The target is an Apea-like HEPN domain-containing protein from Bacteroides.

Target sequence: MCNTMQWINRKFSANLTAEAYNILADFLLLWNLFEDRLFENNFTIEKAEHYVNDYIGRFNPDVCNRVFKYFKKRYTDIELGTVSYPLLFEKLNFRANDRKGFVQNMLATESPSLGNKILASIIIIFRYRNNLFHGLKDVTQINDQQSNFVTANKMLRMFIETNIP

Starting binder sequence: SEEDEIMEKAFKAMLEFLKEQHKIIKYLAANGLLTDEELRRYLSKFENASMMLFFFFGPYASEEDMEEYFDLLDDYIEFDDEVQEELDN

Predicted structure:
Amino acid sequence: MCNTMQWINRKFSANLTAEAYNILADFLLLWNLFEDRLFENNFTIEKAEHYVNDYIGRFNPDVCNRVFKYFKKRYTDIELGTVSYPLLFEKLNFRANDRKGFVQNMLATESPSLGNKILASIIIIFRYRNNLFHGLKDVTQINDQQSNFVTANKMLRMFIETNIP
Amino acid sequence: SEEDEIMEKAFKAMLEFLKEQHKIIKYLAANGLLTDEELRRYLSKFENASMMLFFFFGPYASEEDMEEYFDLLDDYIEFDDEVQEELDN
Repeated sequence: MCNTMQWINRKFSANLTAEAYNILADFLLLWNLFEDRLFENNFTIEKAEHYVNDYIGRFNPDVCNRVFKYFKKRYTDIELGTVSYPLLFEKLNFRANDRKGFVQNMLATESPSLGNKILASIIIIFRYRNNLFHGLKDVTQINDQQSNFVTANKMLRMFIETNIP
Repeated sequence: SEEDEIMEKAFKAMLEFLKEQHKIIKYLAANGLLTDEELRRYLSKFENASMMLFFFFGPYASEEDMEEYFDLLDDYIEFDDEVQEELDN
């Protein structure tokens, strides 16, 4: 583990701490477990939406609300009652079918339903996973993302726990 | 060390497995033998496995094997782009 972090830092001129690397390693393992156990290795936003609707009562609202609050704070600016989206939101690199507009609307909504908070949150986390894959040649992009993956890991653990009998 | 040599061989073996799996999938896709769901599942599995290989075994890869790894990712991304265009149509 520390050897891998040191290699990444040397090879790609990154600044990972051991803590940040371990959180990222946890993310990779949790995403794999999440996708395998809940979605048969075929995550789609539509499948996630159906899952949240079917199992809404199994989600811990306190965990889900804290996760959503983190993303709202990170991805919106509120000035004089007006919501805008910082450049950090554009770095999520939403594709045409990733429901960018839905995520924006939920982040701007004062009191979204619990299900919508969860769905918006897992879509953002899906973007983290895809951006990680497409950024492997320039891993300096993962600098200063520790809190993102801490937050993602909380939600992924929550999802996995909803599927334990 | 002996452990480093074992881990280098493990990286190479896993890389060769990913390369062969990708060849097979491209062949099956080109012949219309995969459903959309089967293809999407492969895309997810490949991306997940390739990230695991990089982050857990990358330090042990030879320079040549790491170049082959990124060549494989480039080939995969081209395939993924073609697949996404067809699924969108």

Every structure here, like every gain, loss or neutral effect, is a computational estimate rather than a measurement.

## Variant 1

Problem: With tyrosine in place of Pro59, is the binder predicted to bind less or more avidly than the starting design?

Solution: About equally avidly. Tyrosine rests against the target's Asn3, Thr4 and Trp7, just as proline does. New contacts elsewhere, from binder Glu63 to target Lys11 and binder Ile77 to target His134, bring no clear benefit. The starting design remains the running best.

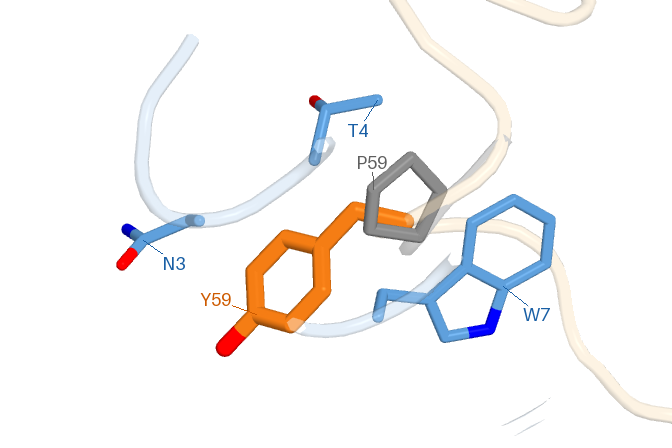
Tyrosine in place of binder Pro59, with the old side chain gray, the new one orange, and target Asn3, Thr4 and Trp7 blue. Dashes in these pictures mark polar contacts in a single prediction; only those that persist from model to model count as bonds in the text.

## Variant 2

Problem: The binder takes valine in place of Lys45, phenylalanine in place of Met51, and histidine in place of both Phe54 and Phe56. What is this likely to do to binding?

Solution: Likely diminish it greatly, and no reliable bound structure emerges. In the running best, binder Met51, Phe54 and Phe56 cover hydrophobic target residues including Trp7, Leu28 and Leu29. Polar histidines may suit that surface poorly, though no single mutation can be blamed.

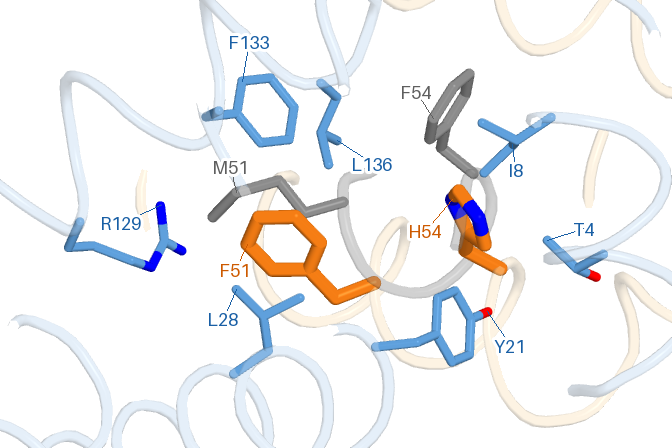
Phenylalanine in place of binder Met51 and histidine in place of Phe54, with target residues including Ile8, Leu28, Phe133 and Leu136.

## Variant 3

Problem: Weaker or stronger: the binder with threonine in place of Met52 and serine in place of Phe55?

Solution: Much weaker, by prediction, and the binder cannot be placed with confidence. The original Phe55 nestles among target Ile8, Leu24, Leu28, Leu132 and Leu136, while binder Met52 meets target Leu28 and Leu29. Small polar replacements probably leave this greasy patch unfilled.

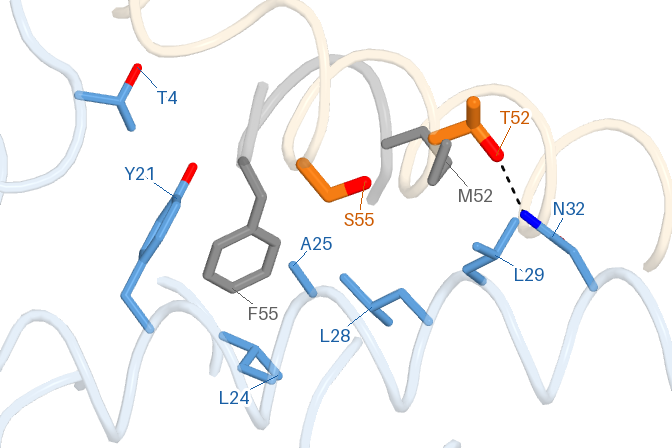
Serine in place of binder Phe55 and threonine in place of Met52, with target residues including Tyr21, Leu24, Leu28 and Leu29.

## Variant 4

Problem: Sort the binder with glutamate in place of both Asp71 and Asp80 into one of three bins: stronger, weaker or no change.

Solution: A stronger binder is predicted, and it becomes the running best. Neither aspartate has a lasting target contact, nor does the new Glu71. Binder Glu80, however, hydrogen-bonds to target His134, and binder Ile77 settles against target Phe133 and His134. Glutamate's extra reach at position 80 is a plausible cause, although neither mutation is tested alone.

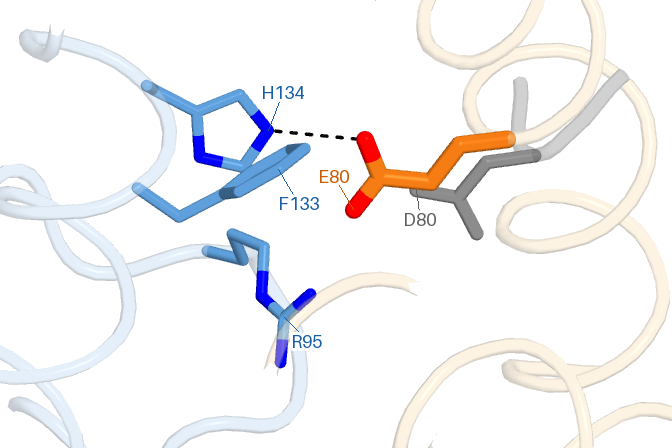
Glutamate in place of binder Asp80, with target Arg95, Phe133 and His134.

## Variant 5

Problem: Could leucine in place of Glu37, histidine in place of Arg41, tyrosine in place of Glu47 and phenylalanine in place of Leu73 give the binder a tighter hold?

Solution: No, a far looser hold is predicted, with no trustworthy complex to inspect. The variant removes the acids that form salt bridges from binder Glu37 to target Lys47 and from binder Glu47 to target Arg129. Lost charge pairing may contribute, as may extra bulk beside target Phe133.

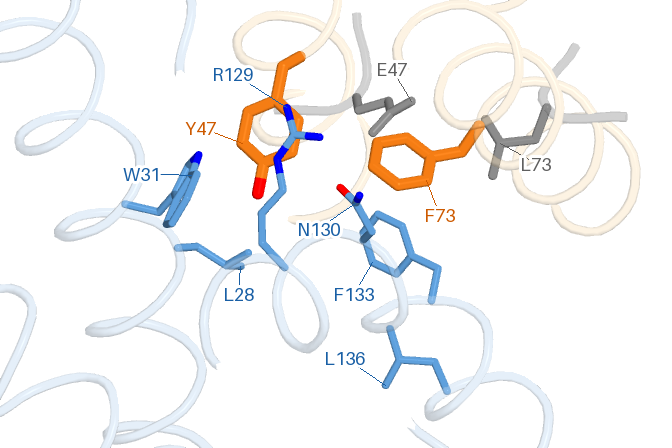
Tyrosine in place of binder Glu47 and phenylalanine in place of Leu73, with target residues including Arg129, Phe133 and Leu136.

## Variant 6

Problem: If we swap in glycine in place of Ala30, does the binder hold onto the target any differently?

Solution: Not really; the modelled hold is much as before. This position lies in the binder's first helix, and neither residue steadily engages the target. The running best keeps alanine.

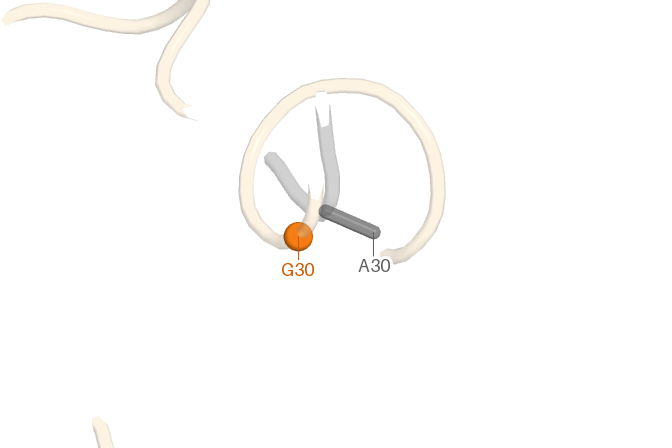
Glycine in place of binder Ala30, with no target residue near enough to draw.

## Variant 7

Problem: The binder takes tyrosine in place of Phe54, tryptophan in place of Tyr60, asparagine in place of Glu63 and leucine in place of Phe70. Does it bind less or more avidly than the running best?

Solution: Less avidly, in the prediction. Binder Tyr54 keeps the old packing and adds a hydrogen bond to the backbone of target Leu136, while positions 60 and 63 still only graze the target. Binder Leu70 retains target Lys137 but loses Phe12 and Leu136, which may outweigh the new bond.

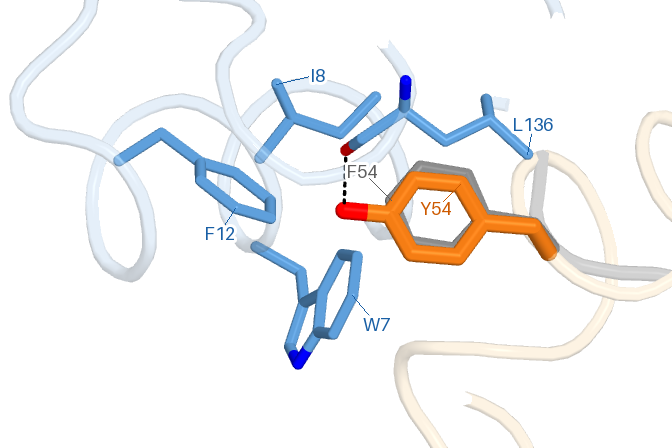
Tyrosine in place of binder Phe54, with target Trp7, Ile8, Phe12 and Leu136.

## Variant 8

Problem: What are isoleucine in place of the binder's Asn48 and leucine in place of its Phe70 likely to do to binding?

Solution: Likely diminish it. Isoleucine leans on target Trp31 and Asn32, but its side chain cannot make asparagine's hydrogen bonds to target Glu35 and Arg129. Leucine again gives up target Phe12 and Leu136. Either loss could explain the decline.

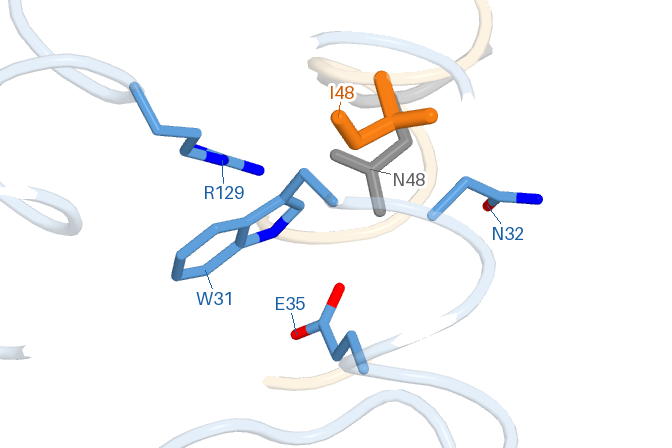
Isoleucine in place of binder Asn48, with target Trp31, Asn32, Glu35 and Arg129.

## Variant 9

Problem: Weaker or stronger: the binder with aspartate in place of Glu47, valine in place of Phe56, glutamate in place of Asp74 and proline in place of Glu80?

Solution: Far weaker, as computed, with no dependable bound arrangement. The original residues touch the target at Arg129 and Phe133, Ala25, Lys137 and His134, respectively. Altered side-chain lengths could strain the salt bridges, and proline could distort the binder's third helix, but this variant cannot separate those effects.

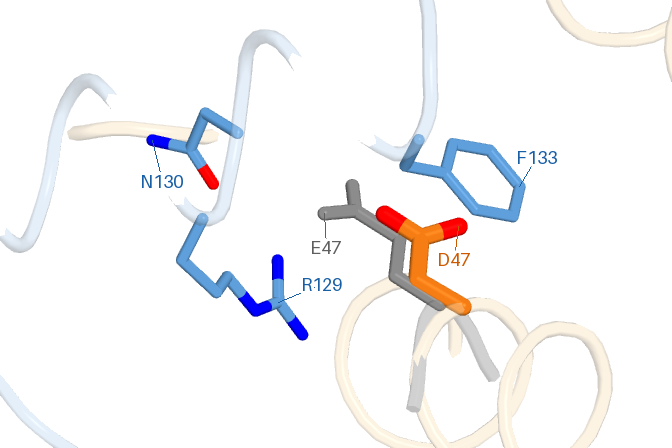
Aspartate in place of binder Glu47, with target Arg129, Asn130 and Phe133.

## Variant 10

Problem: Stronger, weaker or no change: where does the binder with glycine in place of Pro59 belong?

Solution: Stronger, by prediction, so this becomes the running best. Proline's packing against target Asn3, Thr4 and Trp7 gives way to a backbone hydrogen bond with Thr4. The backbone of binder Phe56 also bonds to that threonine, and binder Phe55 reaches target Ile142. Since tyrosine here is neutral, the gain may come from glycine's small size or flexibility more than from removing proline.

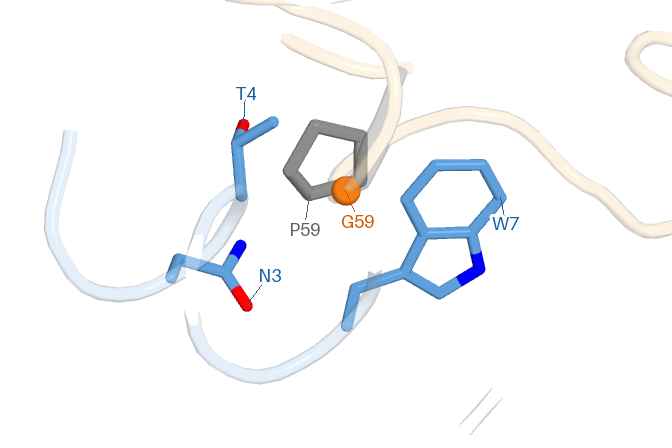
Glycine in place of binder Pro59, with target Asn3, Thr4 and Trp7.

## Variant 11

Problem: Could leucine in place of each of Asn48, Met51 and Asp88, plus lysine in place of Glu80, give the binder a tighter hold?

Solution: No, the expected hold is much looser. Binder Leu48 forfeits the hydrogen bonds to target Glu35 and Arg129. Binder Leu51 exchanges target Arg129 for Leu136, and binder Leu88 loses the bond to target Asn97. The lysine still bonds to target His134 but brings positive charge near target Arg95. Lost polar contacts and repulsion probably add up.

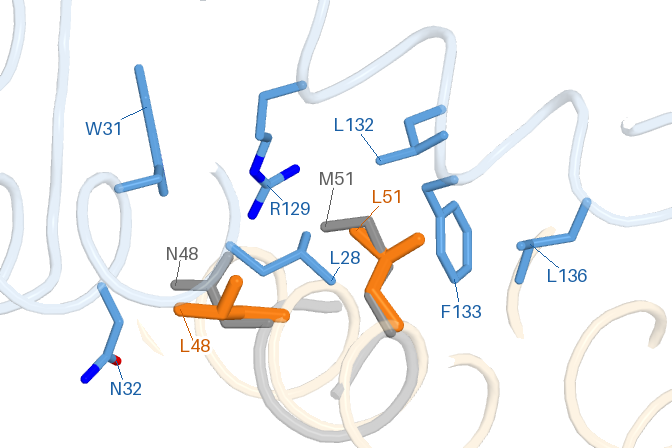
Leucine in place of binder Met51 and Asn48, with target residues including Leu28, Trp31, Asn32 and Arg129.

## Variant 12

Problem: With lysine in place of Arg41 and alanine in place of Leu73, does the binder hold onto the target any differently?

Solution: Yes, it is predicted to lose some hold. Arginine hydrogen-bonds to the backbone of target Glu40 and lies against Asn41, whereas lysine touches target Asn42 instead. Alanine loses leucine's contact with target Phe133, presumably because it is too short. Both changes may matter.

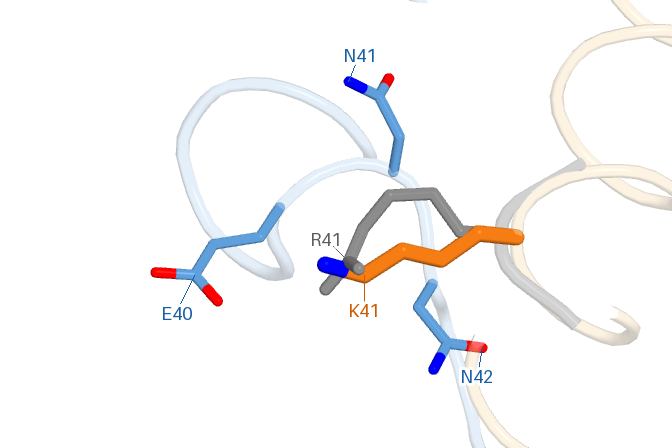
Lysine in place of binder Arg41, with target Glu40, Asn41 and Asn42.

## Variant 13

Problem: Can you tell whether the binder with aspartate in place of Glu47 binds less or more avidly than the running best?

Solution: Far less avidly, according to the prediction. Yet aspartate keeps both the salt bridge to target Arg129 and the packing against Arg129 and Phe133, so the contacts do not explain the drop. The shorter side chain may reach those partners only with poorer geometry.

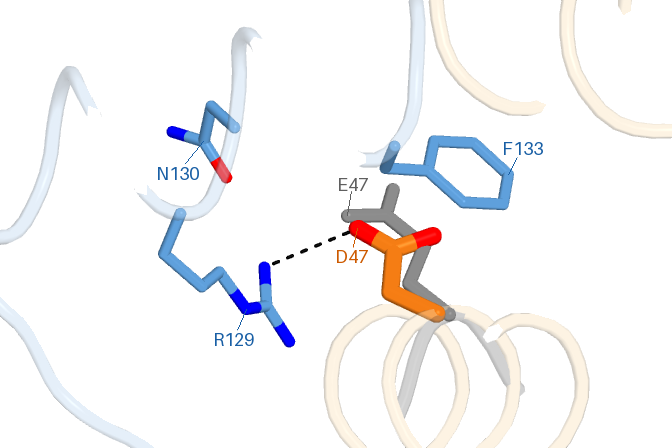
Aspartate in place of binder Glu47, beside target Arg129, Asn130 and Phe133.

## Variant 14

Problem: What are alanine in place of the binder's Ser44 and asparagine in place of its Phe56 likely to do to binding?

Solution: Likely diminish it. Both positions keep the hydrogen bonds made by their own backbones. Alanine, lacking a hydroxyl, loses the bonds to target Glu35 and the backbone of Asn41, while asparagine loses the ring's contacts with target Met1, Ala25 and Leu29. How the cost divides between them is unclear.

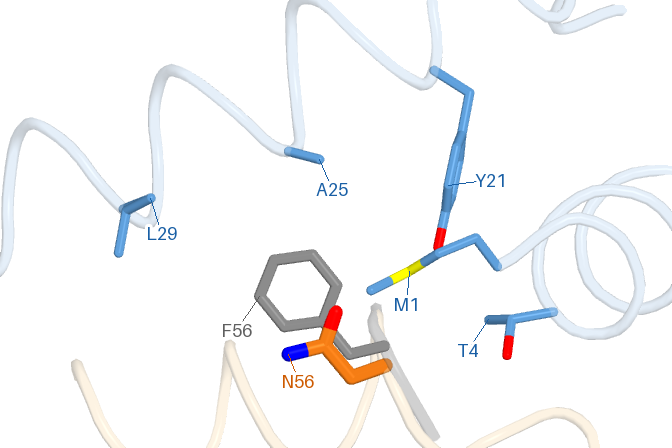
Asparagine in place of binder Phe56, with target Met1, Thr4, Tyr21, Ala25 and Leu29.

## Variant 15

Problem: Weaker or stronger: the binder with threonine in place of Ser44 and tyrosine in place of Met52?

Solution: Weaker, as modelled. Threonine hydrogen-bonds to target Glu35 and Arg129 but drops the bond to the backbone of target Asn41, a residue that binder Arg41 also stops resting on. Tyrosine meets target Leu29 as methionine does. The added bulk at either position may nudge the binder's second helix out of its preferred seat.

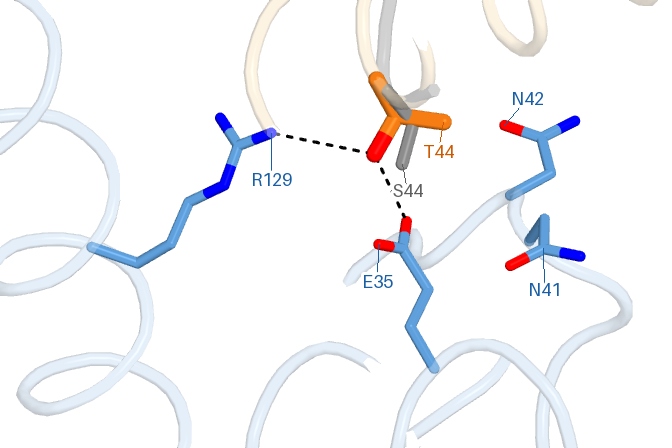
Threonine in place of binder Ser44, with target Glu35, Asn41, Asn42 and Arg129.

## Variant 16

Problem: The binder takes leucine in place of Met52, alanine in place of Gly58, leucine in place of Gln84 and tyrosine in place of Asp88. Would you class it as stronger, weaker or unchanged?

Solution: Stronger, as computed, making it the running best. Binder position 52 shifts from target Leu29 to Leu28, and alanine sits against target Trp7, which glycine only brushes. Tyrosine replaces a hydrogen bond to target Asn97 with packing, while binder position 84 still hardly meets target Arg95. Better nonpolar fit may outweigh contacts lost elsewhere with target Asn41 and Ile142, but no one mutation can take the credit.

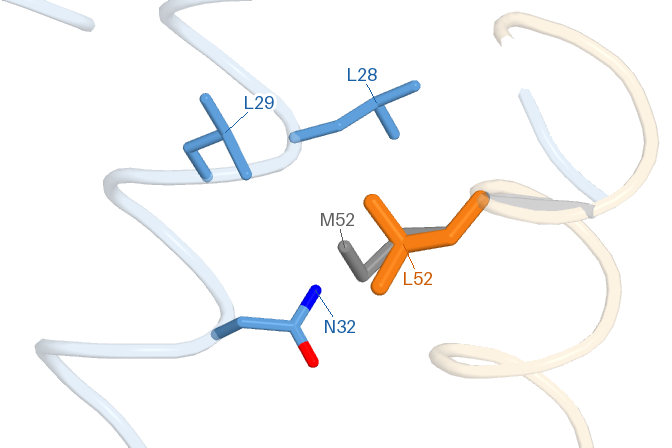
Leucine in place of binder Met52, with target Leu28, Leu29 and Asn32.

## Variant 17

Problem: Could leucine in place of Phe56 give the binder a tighter hold on the target?

Solution: No, the predicted hold stays similar. Leucine keeps the backbone hydrogen bond to target Thr4 but loses Ala25 and Leu29. Neighbouring binder Phe55 picks up target Leu24, Val139 and Ile142, which may compensate. The running best keeps phenylalanine.

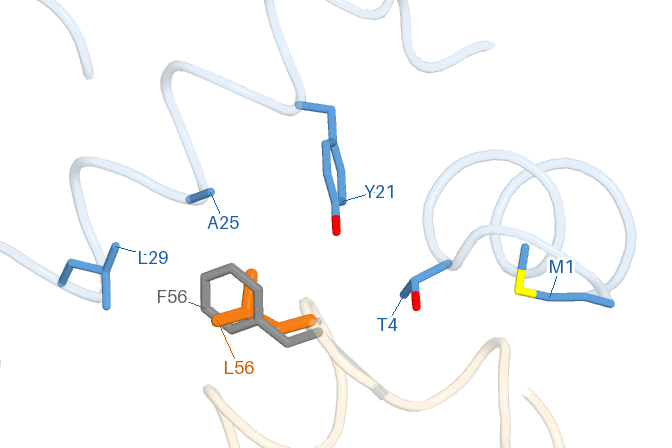
Leucine in place of binder Phe56, with target Met1, Thr4, Tyr21, Ala25 and Leu29.

## What this target wants

The best design overall is variant 16, which also carries the mutations of variants 4 and 10. It is predicted to bind far better than the starting design, with a confidently modelled interface.

Final binder sequence: SEEDEIMEKAFKAMLEFLKEQHKIIKYLAANGLLTDEELRRYLSKFENASMLLFFFFAGYASEEDMEEYFELLDDYIEFEDEVLEELYN

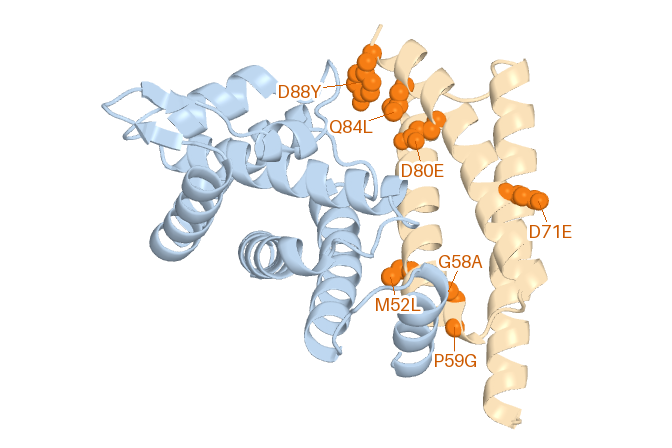
The whole final complex, with the target pale blue, the binder pale orange and the side chains that differ from the start as orange spheres.

The predictions favor an interface built on the binder's second and third helices, with a hydrophobic centre. Binder Met51, Leu52, Phe54, Phe55 and Phe70 cover target Trp7, Ile8, Phe12, Leu28, Leu132 and Leu136, while binder Leu73 and Tyr76 meet target Phe133. Binder position 56 accepts phenylalanine or leucine. Near target Thr4 and Trp7, small residues are favored: glycine at binder position 59 and possibly alanine at 58.

Beside this centre, the predictions favor closely fitted polar side chains. Binder Glu47 pairs with target Arg129, and even shortening it to aspartate is very costly. Evidence from combined mutations also supports binder Ser44 and Asn48 facing target Glu35 and Arg129, binder Arg41 at the backbone of target Glu40, and binder Glu80 reaching target His134.

The predictions disfavor variants that put polar residues in the hydrophobic centre, make binder position 48 nonpolar, shrink positions 70 or 73, or place lysine or proline at 80. These warnings all come from mutations made in groups, so each is less certain than the case for Glu47 and Gly59 in the binder.